# Side-chain changes in a minibinder against a redoxin domain-containing protein

Target, a redoxin domain-containing protein: MPNQGEKAPSFSLPDTERKQRSLQELLSPKGATILAFYPGAFTGVCTKEMCTFRDSLTQLGNINAKVVGISVNDPFSNKAFAEKNSINFPLLSDYNRDVVKQYNIALNDFAGLKGYTAAKRSVFILDSRGNVIYRWVSDDPGKEPNYDEVRKAAEKTSPVQTAAH

Starting minibinder: MVPRSELELYLRVIRGMIDFEREIGAPDPGKEARFFINFLVEDNPLSEEQRAELYALLAELEAR

In silico complex, binder last:
């Protein structure tokens, strides 16, 4: 499990156009990268979370922060989900569940569906070198992250903050 | 009940999921699509007819 202060495990996952996206290429060179894991597309809480991050993109961009959504959904579901909700940041497919296992956030038998492993709702914030500077993992799929806390943690890596002094 | 355009989106997703599973050699093509429909039914105001249409497509594709 990547704890705060540790290097985040690397990955390469397909986006909504089935292009492989590596963690390294997704890192913000000047600020934080927010990895938002969620149990599944088209569920109410996941829709609300992704739309909240979408609505925050201007504010996050002002501090050089990027958002990446990750679930076990296939790229086709992700594309439809992004189109329906106008999600304009990457949604990556951990279809084989390798990344959720590497991050120790696998949620087995999700929603009472025996044999269905999903991602626990979680937020990992990485600095420009890929080190974890913030970690929130929920065992409750209905619990949303604290968006103000996420934004404040992402601000700590912004060059704008360090340049102010 | 959801708009027809939204139902058509879900139908397209189901077809794509099963095609994807077959392309990668998954041992139980249709398994993930069944989970997807279960999630849709729980979180969306689908009518009984709309639910039946989704499961009927899944059954048709699994039979191939």

All structures and effects described here are model predictions, and none has been checked by experiment.

## Around target F42 and Y95

The first variant carried Y10F, in binder helix 1, where the tyrosine rested against target F42. The mutation was predicted to be tolerated. Phenylalanine kept the same contact, suggesting that the hydroxyl added little. The starting design remained the parent, the best design so far and the basis for the next variant.

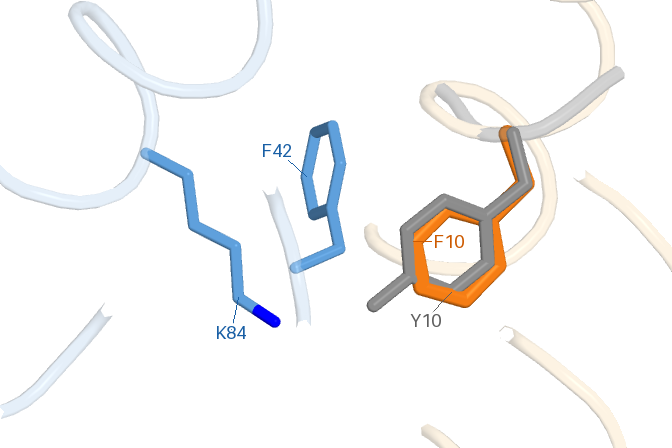
Y10F near target F42 and K84, with the old side chain in gray, the new one in orange and target residues in blue. Here and below, any dashes link polar atoms that lie close in one sampled model; the text counts only contacts that most of the models share.

F36Q replaced a helix 2 ring that also lay against target F42. It was predicted to be advantageous, and the variant became the parent. Q36 gave up the ring contact and hydrogen-bonded to target S77, while the binder lost hydrogen bonds from E21 to target Y95 and from D43 to the backbone of target G44. A flexible amide probably suited the polar surface beside F42 better than a bulky ring did.

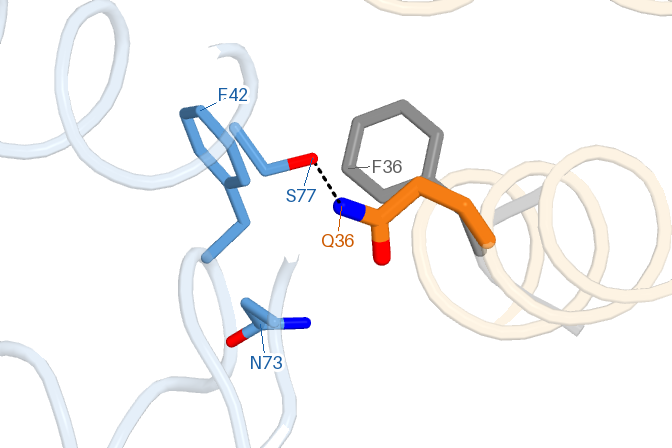
F36Q with target F42, N73 and S77.

E32R reversed the charge of a helix 2 residue that touched target Y95 and formed a salt bridge with target R97. The prediction was that this would be tolerated, and the parent was kept. R32 still touched Y95 and hydrogen-bonded to its backbone, and the bonds lost with F36Q returned. These gains may have offset placing a positive charge near R97.

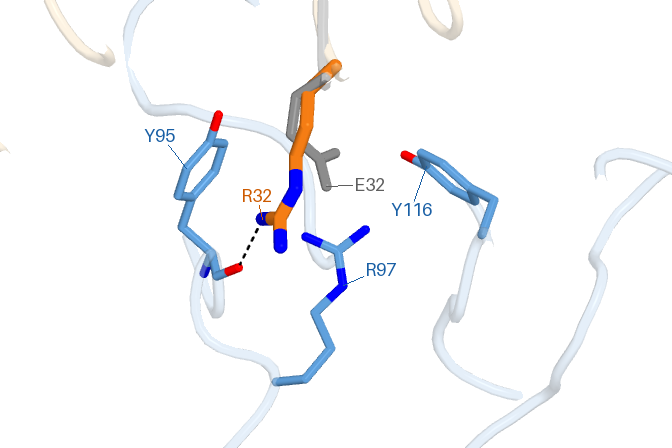
E32R with target Y95, R97 and Y116.

## Helix 1 and the target helix bearing F76

In R12K/G16M/Q36Y, the binder residues replaced were an arginine paired with target E83, a glycine that only grazed target F76, and the glutamine bonded to target S77. The combination was predicted to be damaging and was discarded. M16 reached F76 and Y36 met target F42, but K12 found no stable partner, and binder F20 traded contact with target D74 for target R18. The lost polar interactions may have outweighed the added packing, though no single mutation could be blamed.

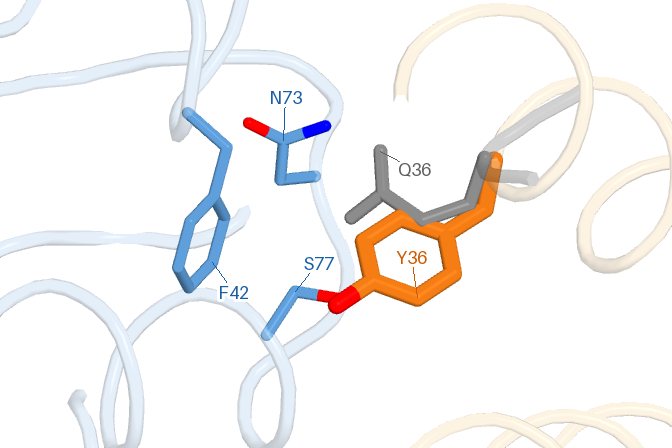
Q36Y with target F42, N73 and S77.

R12Y changed only the helix 1 arginine that formed the salt bridge to target E83. Predicted to be tolerated, it left the parent in place. Y12 lay against target F76, and binder N44 gained a hydrogen bond to target K84. The salt bridge thus appeared dispensable, at least when other contacts replaced it.

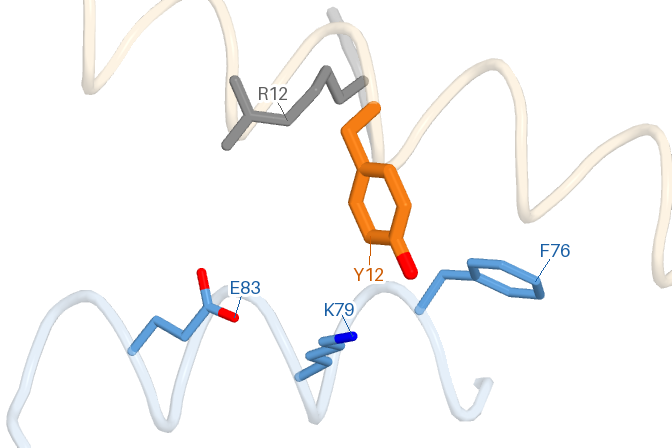
R12Y with target F76, K79 and E83.

Farther along helix 1, M17L altered a methionine that leaned on target D74. This too was predicted to be tolerated and was not kept. Leucine made the same contact, and like methionine it offered the carboxylate no hydrogen bond.

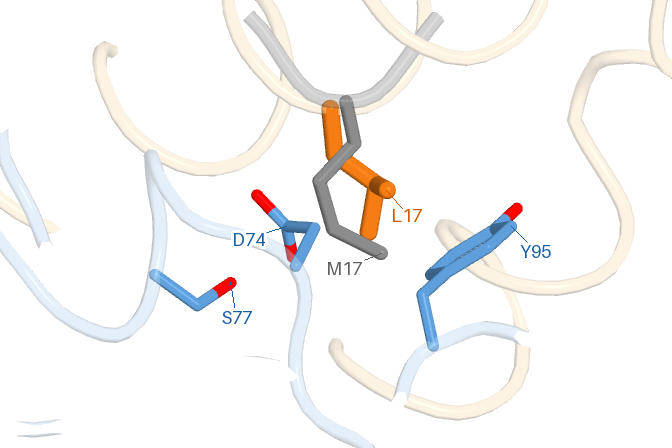
M17L with target D74, S77 and Y95.

M17S/F20Y changed that methionine together with a binder phenylalanine nestled among target D74, P75, F76 and Y95. The pair was predicted to be advantageous and entered the parent. S17 hydrogen-bonded to D74, and Y20 preserved the ring's contacts. Binder Q36 also bonded to target N73, and binder D43 regained the backbone of target G44. Giving D74 a polar partner was a plausible source of the gain, although this variant could not separate the two mutations.

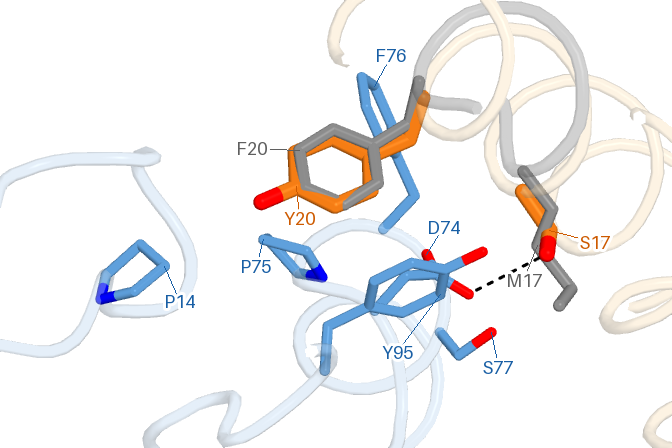
M17S/F20Y with target D74, P75, F76, S77 and Y95.

## The target loop from F110 to Y116, and beyond the interface

F39I altered a helix 2 residue that contacted target T43, F110, L113 and Y116. The change was predicted to be advantageous and was carried forward. Isoleucine lost T43 but kept the rest, while binder N38 came against L113. The smaller hydrophobic side chain may have let the helix settle more snugly against this loop.

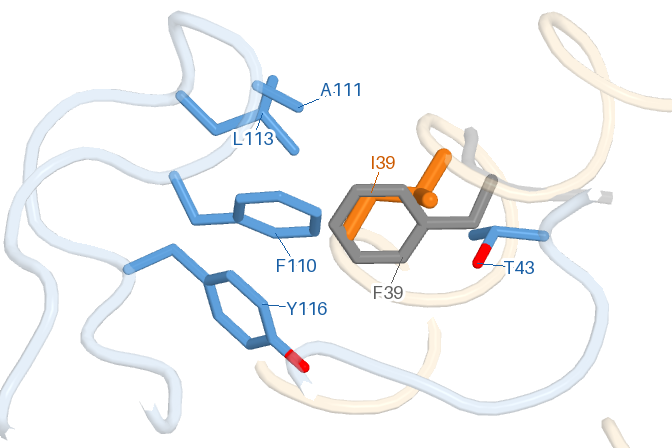
F39I with target T43, F110, L113 and Y116.

E48P lay in binder helix 3, where the glutamate had no lasting contact with the target. It was predicted to be tolerated, and the parent stood. Proline made no contact either. It often disrupts helices, but it can fit in their first turn, which may explain the lack of a penalty.

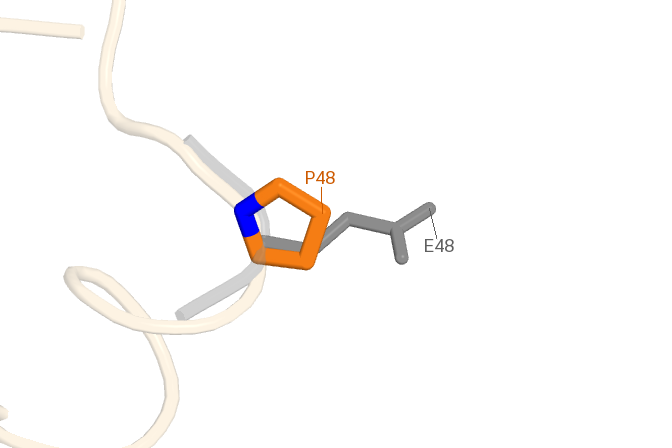
E48P, with no target residue close enough to be drawn.

## Across the faces of both helices

E6Q/V13M changed two helix 1 residues, a glutamate lying against target K84 and a valine touching target F42 and S77. This variant was predicted to be severely damaging and was dropped. It could not be placed reliably on the target, so its contacts were unknown. Methionine may have overfilled the valine's space, or removing a negative charge near K84 may have mattered.

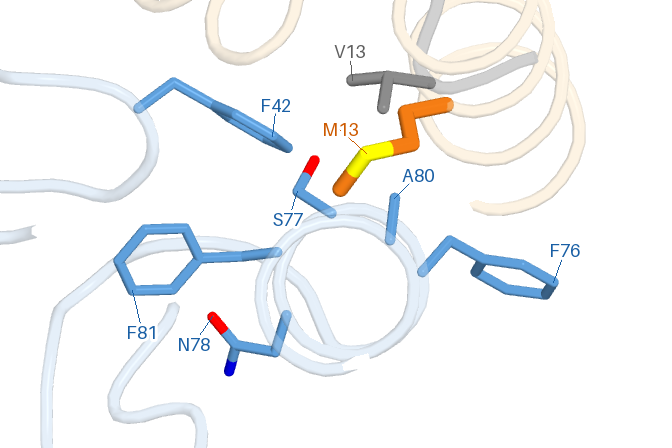
V13M, superposed on the parent's pose, with target F42, F76, S77 and A80.

G16E/E32R/F35K involved the binder glycine beside target F76, the glutamate touching target Y95 and paired with R97, and a helix 2 phenylalanine against target L113 and Y116. Together they were predicted to be advantageous, and all three joined the parent. E16 rested on F76. R32 bonded to the Y95 backbone and touched both Y95 and R97, despite the like charge. K35 kept the old ring's contacts and added a hydrogen bond to the backbone of target K114.

Lysine can pack with its hydrocarbon stem while bonding through its tip, and glutamate favors a helix more than glycine does. Since E32R alone had made little difference in an earlier parent, the gain may have come from the other mutations or from the combination.

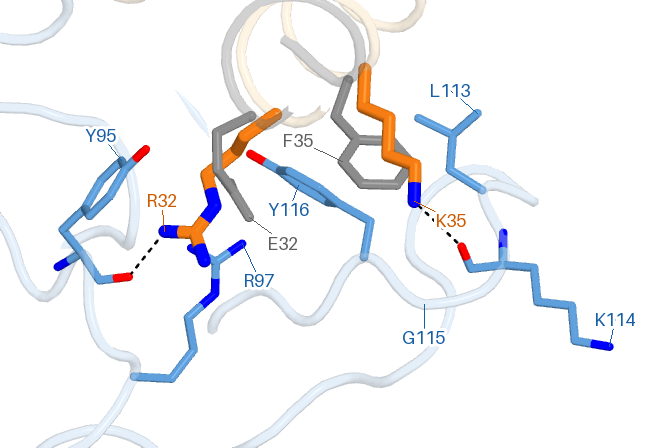
F35K and E32R with target Y95, R97, L113, K114 and Y116.

A26R/A33T replaced two binder alanines, one in the loop after helix 1 and one in helix 2, neither in regular contact with the target. The result was predicted to be advantageous and became the parent. R26 reached target Y95, whereas T33 still had no partner. Binder R32 gained target Y116, and binder K35 lost target L113. Extra cover for Y95 was the most visible explanation, but an indirect effect of T33 remained possible.

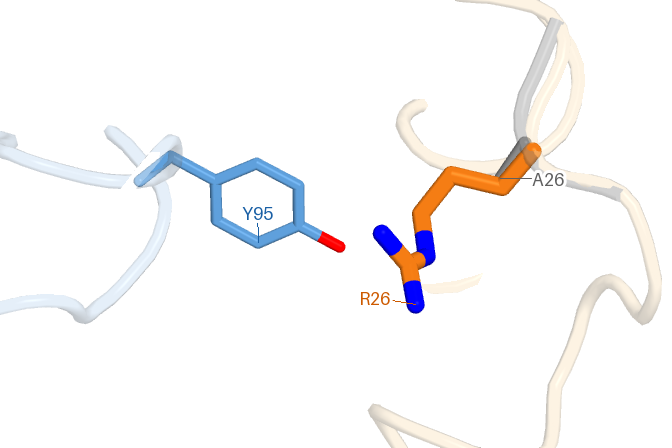
A26R with target Y95.

R26F/R32Q/D43Y changed both binder arginines at target Y95, along with the helix 2 aspartate that touched target T43 and bonded to the G44 backbone. It was predicted to be damaging and was set aside. F26 still met Y95, Q32 hydrogen-bonded to target R97, Y43 touched T43, and binder Q36 gained a bond to target D74. However, the bonds to the Y95 and G44 backbones were gone. Their loss may have cost more than relieving the charge repulsion gained.

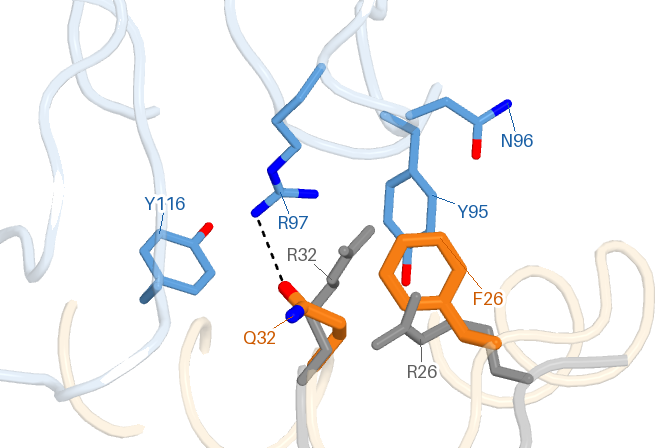
R32Q and R26F with target Y95, N96, R97 and Y116.

## The target surface from Y95 to K84

L9V/E16K/E21D ran along helix 1, where L9 contacted target A80 and K84, E16 lay on target F76, and E21 only brushed target Y95. The predicted effect was strongly damaging, with no dependable binding arrangement, and the parent was retained. Valine and aspartate are shorter and less favorable in helices than the residues they replaced, and E16K reversed a charge. Any of these could have contributed.

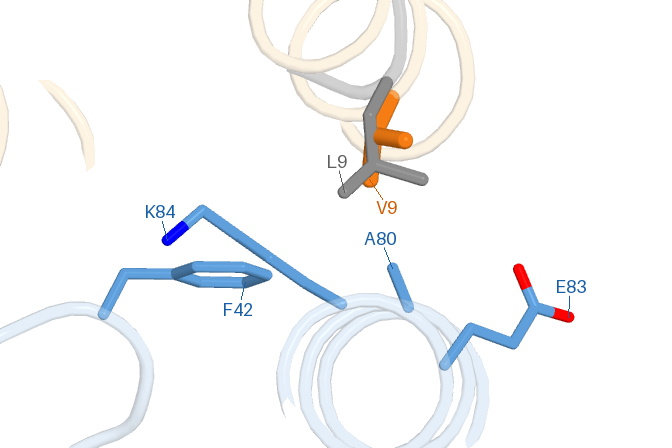
L9V, superposed on the parent's pose, with target F42, A80, E83 and K84.

Y20F/E21M altered the binder tyrosine, by now touching target R18, D74, P75, F76 and Y95, and the neighboring glutamate at the fringe of Y95. This pair was predicted to be damaging and was not adopted. F20 kept the ring's contacts, while M21 only skimmed D74. Binder K35 regained target L113, but the binder lost the S17 bond to target S77, the R26 contact with Y95 and the R32 contact with target Y116, suggesting a small shift across the interface.

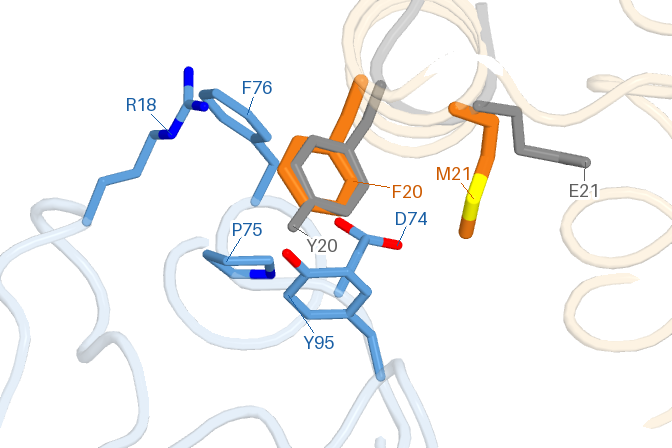
Y20F/E21M with target R18, D74, P75, F76 and Y95.

Y20F was then made alone, at the same site between target F76 and Y95. It was predicted to be tolerated, so the parent kept its tyrosine. The ring's contacts held, and binder K35 again touched target L113. This pointed to E21M as the liability in the previous variant, perhaps because it put a nonpolar group near target D74. It also hinted that M17S had supplied the earlier gain from M17S/F20Y.

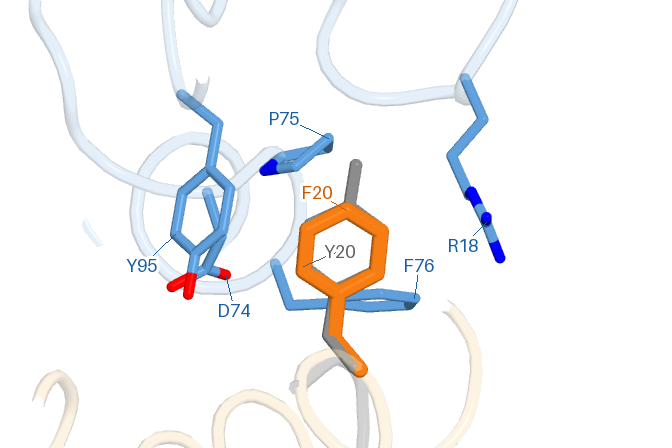
Y20F with target R18, D74, P75, F76 and Y95.

L9I/E16T/Q36V replaced the binder leucine at target A80 and K84, the glutamate on target F76, and the glutamine bonded to target N73 and S77. The set was predicted to be highly damaging and was rejected. No reliable complex emerged. Valine could not make the glutamine's hydrogen bonds, and all three new residues branch at the beta carbon, which can strain a helix, but their separate effects were unresolved.

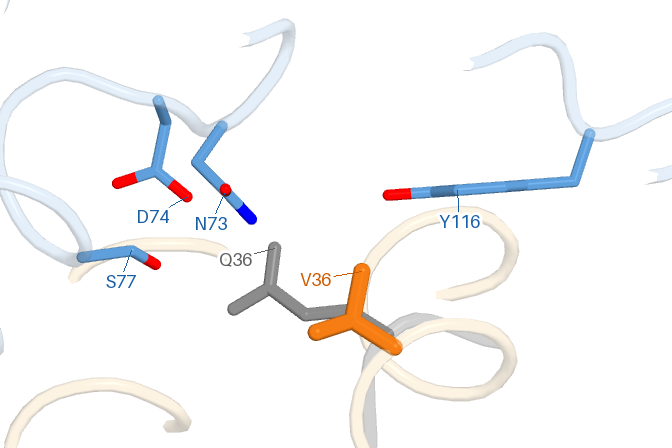
Q36V, superposed on the parent's pose, with target N73, D74, S77 and Y116.

Y20R/L40M exchanged the binder ring between target F76 and Y95 and a helix 2 leucine against target F42. Here the prediction was severely damaging, and the parent was unchanged. The variant's position on the target was uncertain. Losing the ring and bringing a positive charge near target R18 seemed the likelier cause, though L40M was never tried alone.

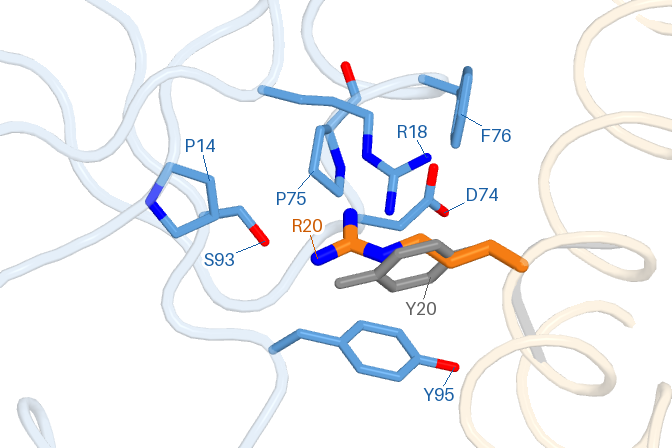
Y20R, superposed on the parent's pose, with target R18, D74, P75, F76 and Y95.

R12H/E16I changed the binder arginine paired with target E83 and the glutamate against target F76. It was predicted to be very damaging, gave no trustworthy placement, and was discarded. Because position 12 had accepted tyrosine in an earlier parent, suspicion fell more on the branched isoleucine, although histidine could also have fitted poorly.

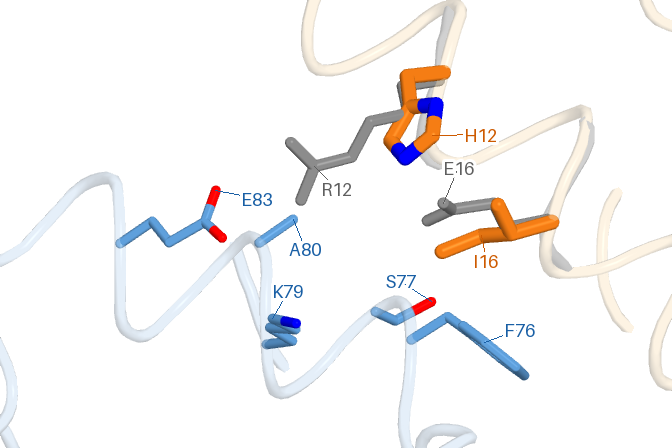
E16I and R12H, superposed on the parent's pose, with target F76, K79, A80 and E83.

## The whole interface

The best design was the parent established by A26R/A33T. It carried G16E/M17S/F20Y/A26R/E32R/A33T/F35K/F36Q/F39I and was predicted to be greatly advantageous over the start, with a confidently modelled interface.

Final minibinder: MVPRSELELYLRVIRESIDYEREIGRPDPGKRTRKQINILVEDNPLSEEQRAELYALLAELEAR

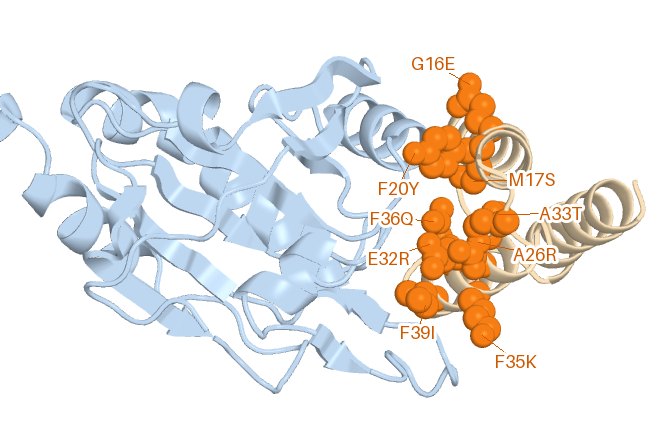
The final complex, with the target in pale blue, the binder in pale orange and side chains that differ from the start as orange spheres.

The predictions favored a binder that combined hydrophobic packing with well-placed polar groups. Binder position 20 suited an aromatic ring, tyrosine or phenylalanine, between target F76 and Y95. Position 39 did better with isoleucine than phenylalanine against target F110, L113 and Y116. Binder Y10, V13 and L40 covered target F42, and L9 lay against target A80 and K84.

For the polar patch of target N73, D74 and S77, the predictions favored glutamine at binder position 36 and probably serine at 17. Long charged side chains at 16, 26, 32 and 35 appeared in improved combinations, lying along the target's rings. Binder R32, K35 and D43 also hydrogen-bonded to the target backbone, while the salt bridges from binder positions 12 and 32 proved replaceable.

The predictions argued against methionine at binder position 21. Less certainly, because these changes came only in combinations, they disfavored losing the ring at 20, enlarging V13, removing the amide at 36 or the aspartate at 43, and placing beta-branched residues at 9 or 16.